The target is a DUF7674 domain-containing protein from unclassified Collinsella.

Target sequence: MTEHELNAILMDAFPELKEELTLYMEEDGDGMDTGCFLTHEDVLHPFIDQAFKDEDQQILKRVGAYVERLLNLNDEYAENVAIVGIVEWIALDRPPLASLIPFGPKAQAAISEYRAEGNAQ

Starting antibody Fv: VH: DVQLKQSGSSLVQPSQSLSVTCTVSGFSLIIHSVHWVRQSPGKGLEWLGVIRLLGSTNYNAAFISRLSITKDNSKSQVFFKMNSLQARDTAIYYCARLNVYAPYGNALAYWGQGTSVTVSS VL: DIQVTQTPSSLSASLGGKVTITCKTSQDIHKFLAWYQHKPGKGPRLLIHYADTLAPGIPSRFSGSGSGRDYSFSISNLEPEDIATYYCLQNRSPYTFGGGTKLEIK

A model of the two together, with the target as the first chain:
Amino acid sequence: MTEHELNAILMDAFPELKEELTLYMEEDGDGMDTGCFLTHEDVLHPFIDQAFKDEDQQILKRVGAYVERLLNLNDEYAENVAIVGIVEWIALDRPPLASLIPFGPKAQAAISEYRAEGNAQ
Amino acid sequence: DVQLKQSGSSLVQPSQSLSVTCTVSGFSLIIHSVHWVRQSPGKGLEWLGVIRLLGSTNYNAAFISRLSITKDNSKSQVFFKMNSLQARDTAIYYCARLNVYAPYGNALAYWGQGTSVTVSS
Amino acid sequence: DIQVTQTPSSLSASLGGKVTITCKTSQDIHKFLAWYQHKPGKGPRLLIHYADTLAPGIPSRFSGSGSGRDYSFSISNLEPEDIATYYCLQNRSPYTFGGGTKLEIK
Repeated sequence: MTEHELNAILMDAFPELKEELTLYMEEDGDGMDTGCFLTHEDVLHPFIDQAFKDEDQQILKRVGAYVERLLNLNDEYAENVAIVGIVEWIALDRPPLASLIPFGPKAQAAISEYRAEGNAQ
Repeated sequence: DVQLKQSGSSLVQPSQSLSVTCTVSGFSLIIHSVHWVRQSPGKGLEWLGVIRLLGSTNYNAAFISRLSITKDNSKSQVFFKMNSLQARDTAIYYCARLNVYAPYGNALAYWGQGTSVTVSS
Repeated sequence: DIQVTQTPSSLSASLGGKVTITCKTSQDIHKFLAWYQHKPGKGPRLLIHYADTLAPGIPSRFSGSGSGRDYSFSISNLEPEDIATYYCLQNRSPYTFGGGTKLEIK
């Protein structure tokens, strides 16, 4: 899966971010080929943080669905962006937010494994 | 410290199976994929396969019929098994961790010490 | 699957000189290409990732460039420790190594 394809999925899932993503990608200089960890960390993460502060359950539900959508692609790059770029960031730095996002079964399994590892250590 | 420690060298008879255990420390298999690579005198470095974050695998098509990679996240272990070895499979086998962030981003940056495998008649 | 053609297969160069190795891919890999040094008895060492970015601790006499399907790697000011085999790796799954370039210093 290419950066272009994954960034297109991001824009489809969060249409309200299209303008901000476009500006970010123009400043980066690679357009739709911009690294997906950058687009997710610099644009999507602040959007999720704001949805948490605003108690916007509709956006948080869409975040859970988006993560599961990426995991269902069965693609290493998409899987790394979903788990490392989103789920880990939420599970480590945002415990109250993690409890509010209705993650799908694949993400729930990863979170459960991560918490079990932390407790054993 | 990120470390990948492999089980020791093996002398294998033709048609037998190879099993190598890669035990990792300093990182979590929940958020890092592990790849397998071999070095043979005739072909140099060859990529063999990957076990991804959620336990799905991708294999080099030339090996897919005789290769199995599994893991146990709670033990920090990745298990490599290859069946039906022949003389051409004599090589040093490595496990390696994929990095997805700078400064090593999107590359196999950390490697095991290698497991020397000799297939003899 | 993505084919990778690495050239040349061997090189001979003088100390203090410069060498260049190329890798060509059958598809656009969007700079998902890394360069490795491999010496007998040691594991592969990452030199460059994302086509042009030095890994930590790698001297600036190593360099990479390229995009699309065409990638280059150079070593300037050759030193005796640079005797090794060099590989590119395209890392859009499934991954593919180049055939390698054996560097000798005369």

None of these antibodies was made or assayed, so every structure and outcome here is a computed prediction.

The first step puts glutamine in place of light-chain Arg92 (numbering runs sequentially along each chain). The arginine touches the target's Met1 and Thr2 and forms a salt bridge with its Glu3. The change is predicted to be strongly deleterious. No reliable pose emerges, perhaps because Glu3 loses its polar partner.

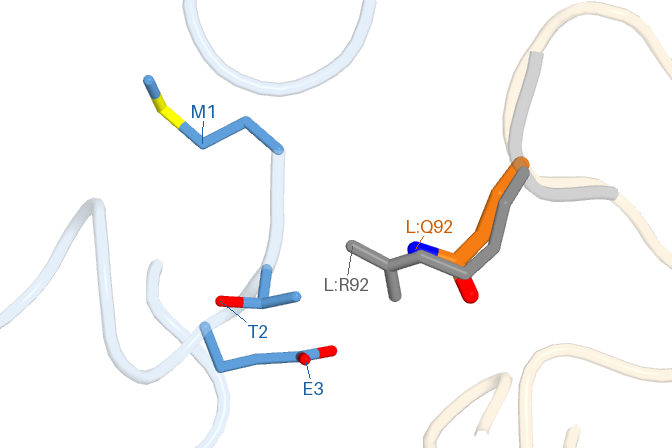
Glutamine (orange) in place of light-chain Arg92 (gray), overlaid on the earlier pose with target Met1, Thr2 and Glu3 (blue). Here and below, any dashes link polar atoms that lie close in one sampled model; the text follows the consensus of the predictions, so the two can differ.

Next comes arginine in place of heavy-chain Leu98, which grazes target Glu76 and Asn80. This is expected to hurt badly. The antibody cannot be placed confidently, and a long, charged side chain may simply not fit here, even beside an acid.

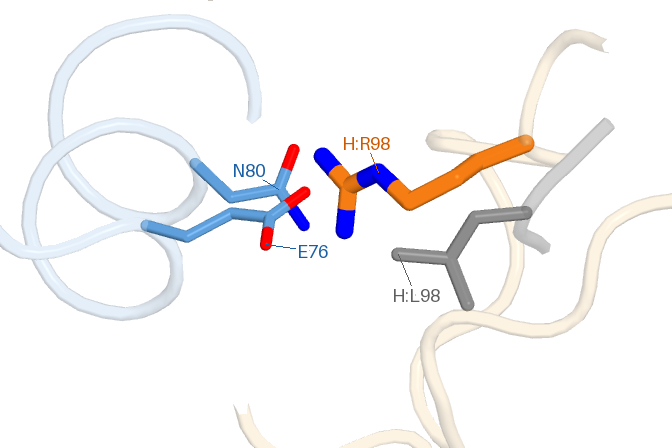
Arginine in place of heavy-chain Leu98, near target Glu76 and Asn80.

Step three tries phenylalanine in place of light-chain His30, which rests on target Thr2, and glutamine in place of light-chain Phe32, which lies against target Glu3 and Tyr77. The pair is predicted to be roughly neutral, and the starting design remains the incumbent. Phe30 keeps the Thr2 contact. Gln32 hydrogen-bonds to Glu3, possibly compensating as light-chain Arg92 loses its bonds to Glu3 and the Met1 backbone.

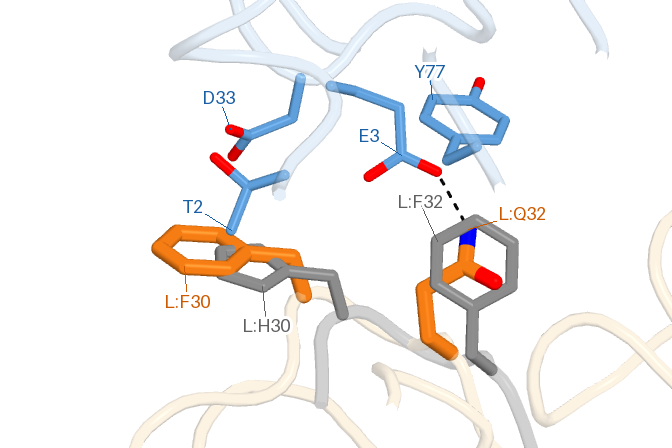
Phenylalanine and glutamine in place of light-chain His30 and Phe32, with target Thr2, Glu3, Asp33 and Tyr77.

Step four puts arginine in place of light-chain Ser93, which only brushes target Glu76. By the score, the variant is far inferior. It has no dependable pose, so contacts cannot say why.

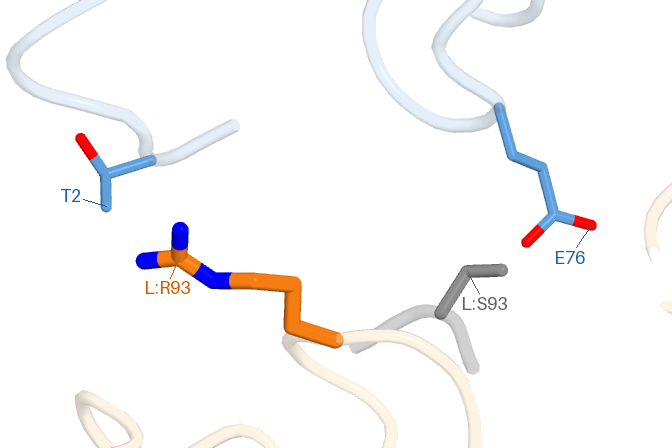
Arginine in place of light-chain Ser93, overlaid on the earlier pose with target Thr2 and Glu76.

Step five combines histidine in place of heavy-chain Tyr101, which contacts target Phe37, Glu41 and Val84, with arginine in place of light-chain Phe32, the neighbor of target Glu3 and Tyr77. The result is predicted to bind more tightly and becomes the incumbent. His101 retains only Phe37. Arg32 keeps Tyr77 and takes over the Glu3 salt bridge and Met1 backbone hydrogen bond from light-chain Arg92. A positive charge plausibly suits this acidic spot, though either change could be responsible.

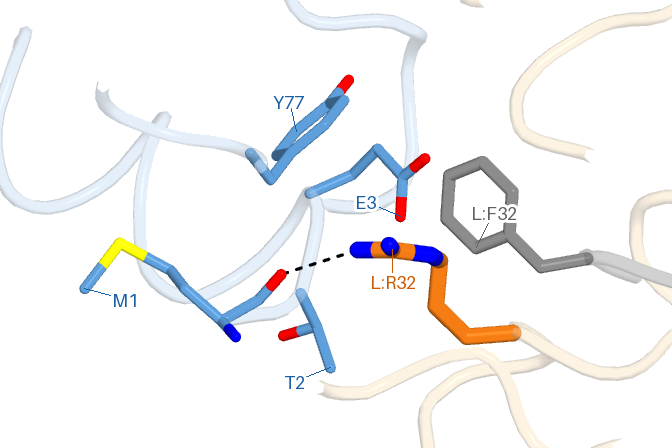
Arginine in place of light-chain Phe32, with target Met1, Thr2, Glu3 and Tyr77.

Step six tries glycine in place of heavy-chain Ser33, a hydrogen-bond partner of target Glu76. This is expected to help, and it is carried forward. Glycine makes no lasting contact, but the pose shifts, moving heavy-chain Ser28 from target Glu117 to Glu113. Extra room or backbone freedom may let the antibody settle better.

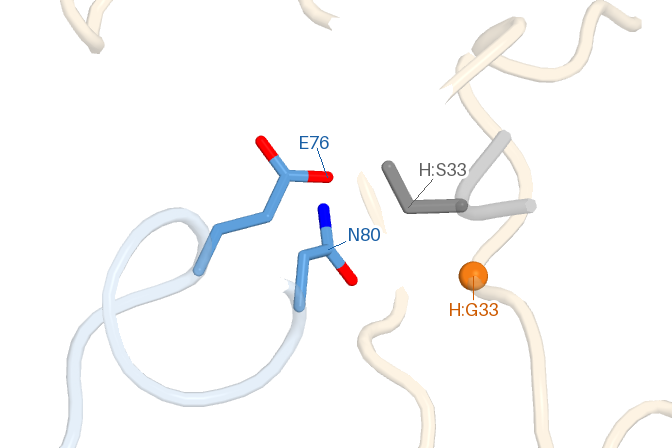
Glycine in place of heavy-chain Ser33, near target Glu76 and Asn80.

Three heavy-chain changes follow: arginine in place of Ser28, methionine in place of Leu53 and threonine in place of Val100. On the target, the serine bonds to Glu113, the leucine touches Glu79 and Ile83, and the valine meets Asn80 and Val84. The set is predicted to be highly deleterious. Arg28 forms a salt bridge with Glu113 and Met53 keeps the leucine's partners, but Thr100 hardly reaches the surface. Lost packing, there and elsewhere, may outweigh the new bridge.

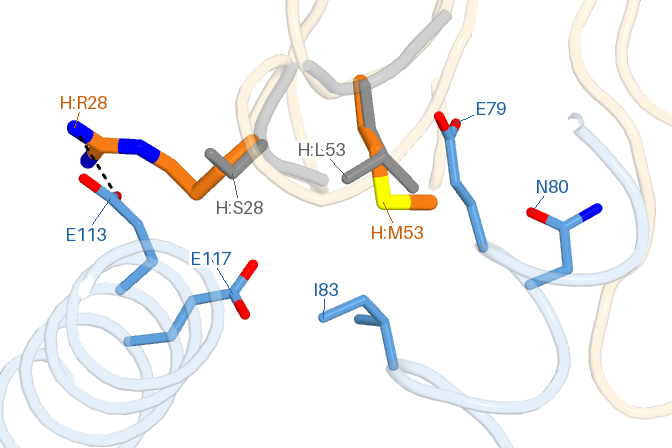
Methionine and arginine in place of heavy-chain Leu53 and Ser28, with target Glu79, Asn80, Ile83, Glu113 and Glu117.

Step eight gives the heavy chain arginine in place of Ile31, glycine in place of Arg52 and, again, threonine in place of Val100. Ile31 leans on target Glu113 and Tyr114, while Arg52 hydrogen-bonds to target Asn74 and pairs with the charge of Glu79. Predicted binding is much weaker. No convincing pose remains, and losing Arg52 is a plausible cause, though it is not isolated.

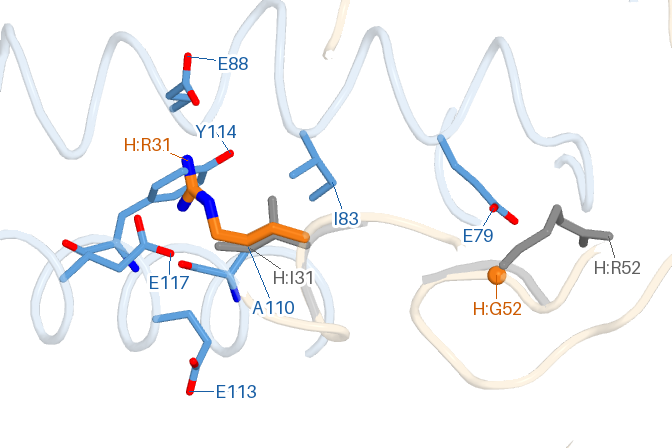
Arginine and glycine in place of heavy-chain Ile31 and Arg52, overlaid on the earlier pose with target residues including Glu79, Glu113 and Tyr114.

Step nine puts serine in place of light-chain Tyr50, which hydrogen-bonds to target Asp30. This is expected to hurt considerably. The serine holds no stable contact and the pose moves, suggesting that its hydroxyl lacks the tyrosine's reach.

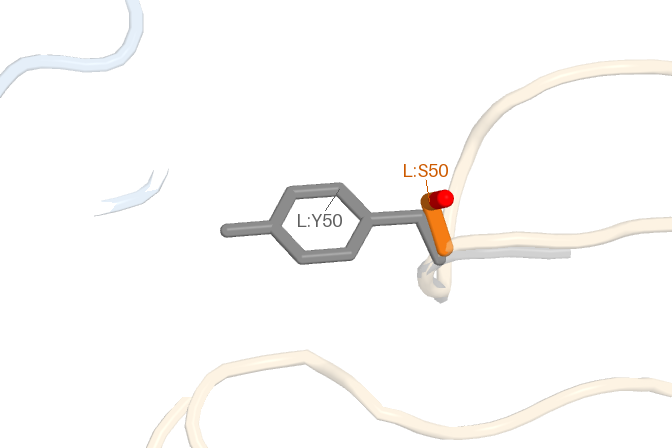
Serine in place of light-chain Tyr50, with the old binder overlaid on the new pose.

Step ten places aspartate, lysine and leucine at heavy-chain Ser28, Arg52 and Tyr104, respectively. On the target, Ser28 meets Glu113, Arg52 holds Asn74, Glu76 and Glu79, and Tyr104 covers Gly35 and Leu38. The score rates this far inferior to the incumbent. The pose is unresolved, but aspartate may repel Glu113, and lysine keeps arginine's charge without its broad hydrogen-bonding head.

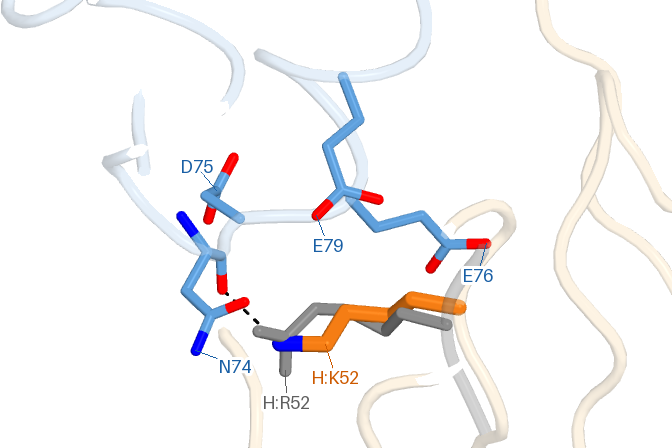
Lysine in place of heavy-chain Arg52, with target Asn74, Asp75, Glu76 and Glu79.

Step eleven brings isoleucine in place of heavy-chain Val34, tyrosine in place of heavy-chain Asn106 and glutamine in place of light-chain Arg92. Val34 has no persistent target contact, Asn106 touches target Tyr77, and Arg92 now only rests on target Thr2. Together they are predicted to be beneficial, giving a new incumbent. The pose shifts, Tyr106 keeps Tyr77 and adds a hydrogen bond to target Glu76, Gln92 touches target Met1, and Ile34 stays off the interface. The credit cannot be divided. Still, the glutamine that was so costly in step one is now tolerated, probably because light-chain Arg32 looks after Glu3.

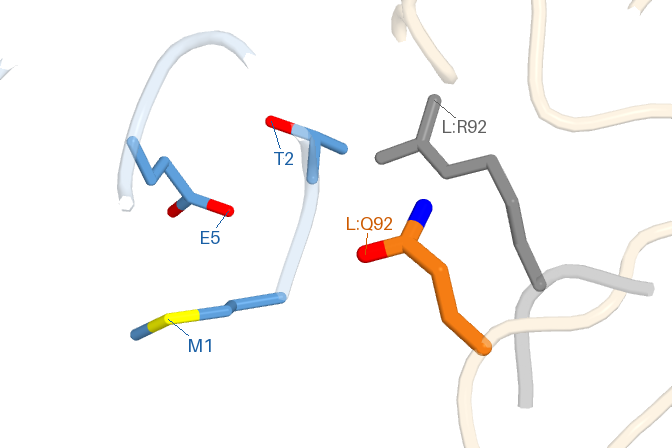
Glutamine in place of light-chain Arg92, with target Met1, Thr2 and Glu5.

Step twelve tries threonine in place of heavy-chain Ile30, histidine in place of heavy-chain Arg52 and phenylalanine in place of light-chain His30. Ile30 lies along target Glu113, Tyr114 and Glu117, Arg52 still holds Asn74 and Glu79, and His30 now hydrogen-bonds to target Asp33. The variant is predicted to bind far more weakly. Without a trustworthy pose the cause is uncertain, but a shorter, mostly uncharged histidine seems a poor substitute for Arg52.

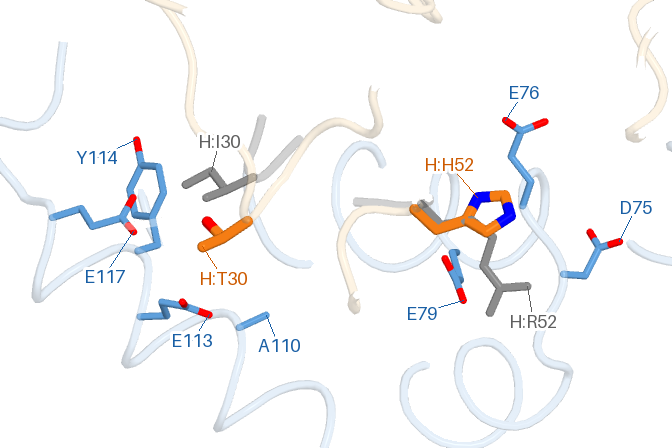
Histidine and threonine in place of heavy-chain Arg52 and Ile30, with target residues including Glu76, Glu79, Glu113 and Tyr114.

Step thirteen puts aspartate in place of both heavy-chain Ile31 and Leu54, and phenylalanine in place of light-chain Arg32. On the target, Ile31 contacts Val84, Glu88 and Tyr114, Leu54 contacts Glu79 and Ile83, and Arg32 bridges to Glu3. The combination is expected to hurt severely. No credible pose is found. The aspartates probably face like charges, and the light chain is back to the Phe32 and Gln92 pairing of step one.

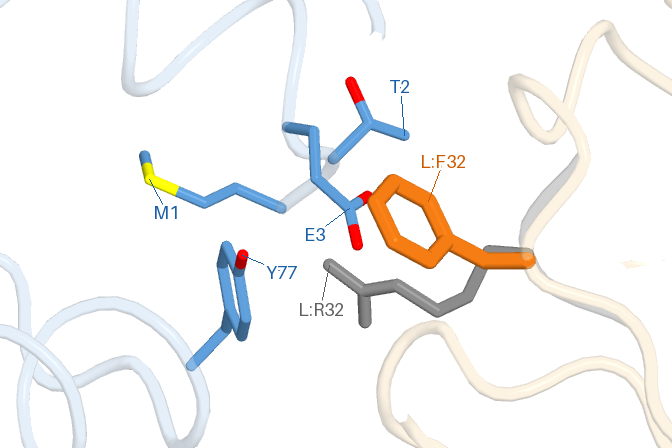
Phenylalanine in place of light-chain Arg32, overlaid on the earlier pose with target Met1, Thr2, Glu3 and Tyr77.

Step fourteen revisits arginine in place of light-chain Ser93, which now hydrogen-bonds to target Glu76. The change is predicted to be deleterious. Arg93 gains a salt bridge with target Glu5, but the Glu76 bond goes, as do the links from heavy-chain His101 to target Glu41 and from light-chain Lys31 to target Asp30. The trade appears to cost more than it returns.

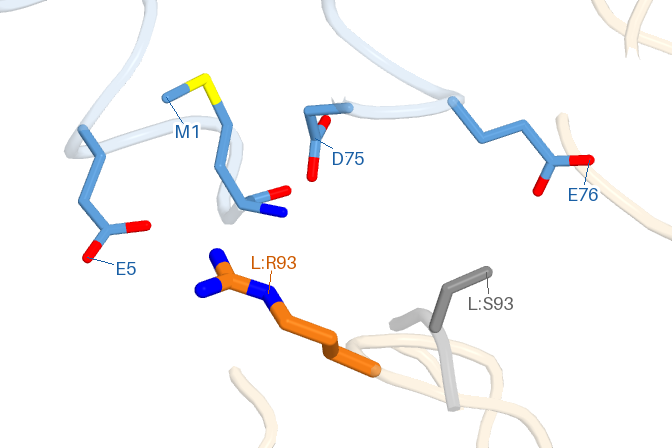
Arginine in place of light-chain Ser93, with target Met1, Glu5, Asp75 and Glu76.

Step fifteen uses tyrosine in place of heavy-chain Leu53, leucine in place of heavy-chain Tyr106 and lysine in place of light-chain Tyr50. On the target, Leu53 sits against Glu79, Asn80 and Ile83, Tyr106 bonds to Glu76, and Tyr50 now bonds to the Asp33 backbone. This design is much inferior by the score. Tyr53 and Leu106 still make contact, while Lys50 only skims the target. Losing the old tyrosines' hydrogen bonds may contribute.

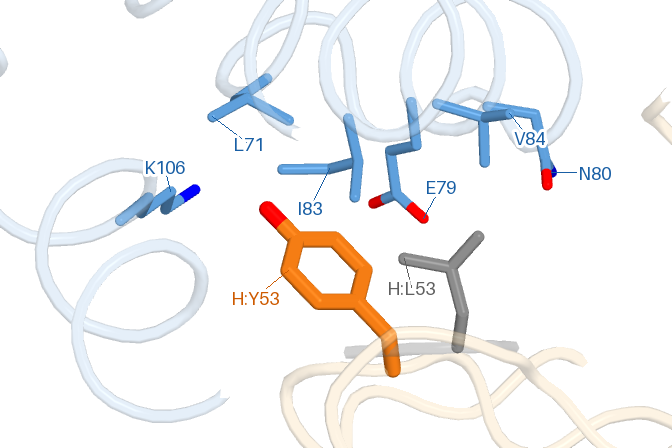
Tyrosine in place of heavy-chain Leu53, with target residues including Leu71, Glu79 and Ile83.

The best design is the incumbent from step eleven, predicted to be far superior to the start. It carries heavy-chain Gly33, Ile34, His101 and Tyr106, with light-chain Arg32 and Gln92.

Final design: VH: DVQLKQSGSSLVQPSQSLSVTCTVSGFSLIIHGIHWVRQSPGKGLEWLGVIRLLGSTNYNAAFISRLSITKDNSKSQVFFKMNSLQARDTAIYYCARLNVHAPYGYALAYWGQGTSVTVSS VL: DIQVTQTPSSLSASLGGKVTITCKTSQDIHKRLAWYQHKPGKGPRLLIHYADTLAPGIPSRFSGSGSGRDYSFSISNLEPEDIATYYCLQNQSPYTFGGGTKLEIK

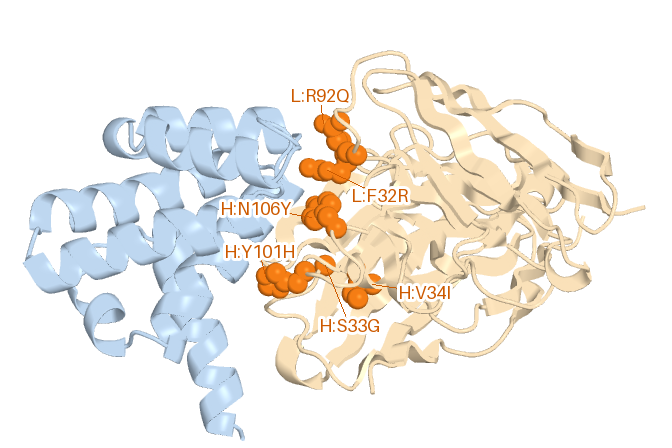
The final complex, with the target pale blue, the binder pale orange and side chains that differ from the start as orange spheres.

Against this acidic surface, the predictions favor precisely placed arginines: heavy-chain Arg52 at target Asn74 and Glu79, and light-chain Arg32 at target Glu3. They favor hydrogen-bond donors around target Glu76, supplied by heavy-chain His35 and Tyr106 and light-chain Ser93 and Tyr95. They also prefer a tyrosine's reach at light-chain position 50 and a tiny residue at heavy-chain position 33. Aliphatic side chains seem to suit heavy-chain positions 30, 31, 53, 54 and 100 along the target's helices, although these, like both arginines, were only changed in combinations.

The predictions argue against leaving Glu3 without a polar partner, setting acids opposite the target's glutamates, and adding positive charge merely because an acid is near, as with arginine at heavy-chain position 98 or light-chain position 93.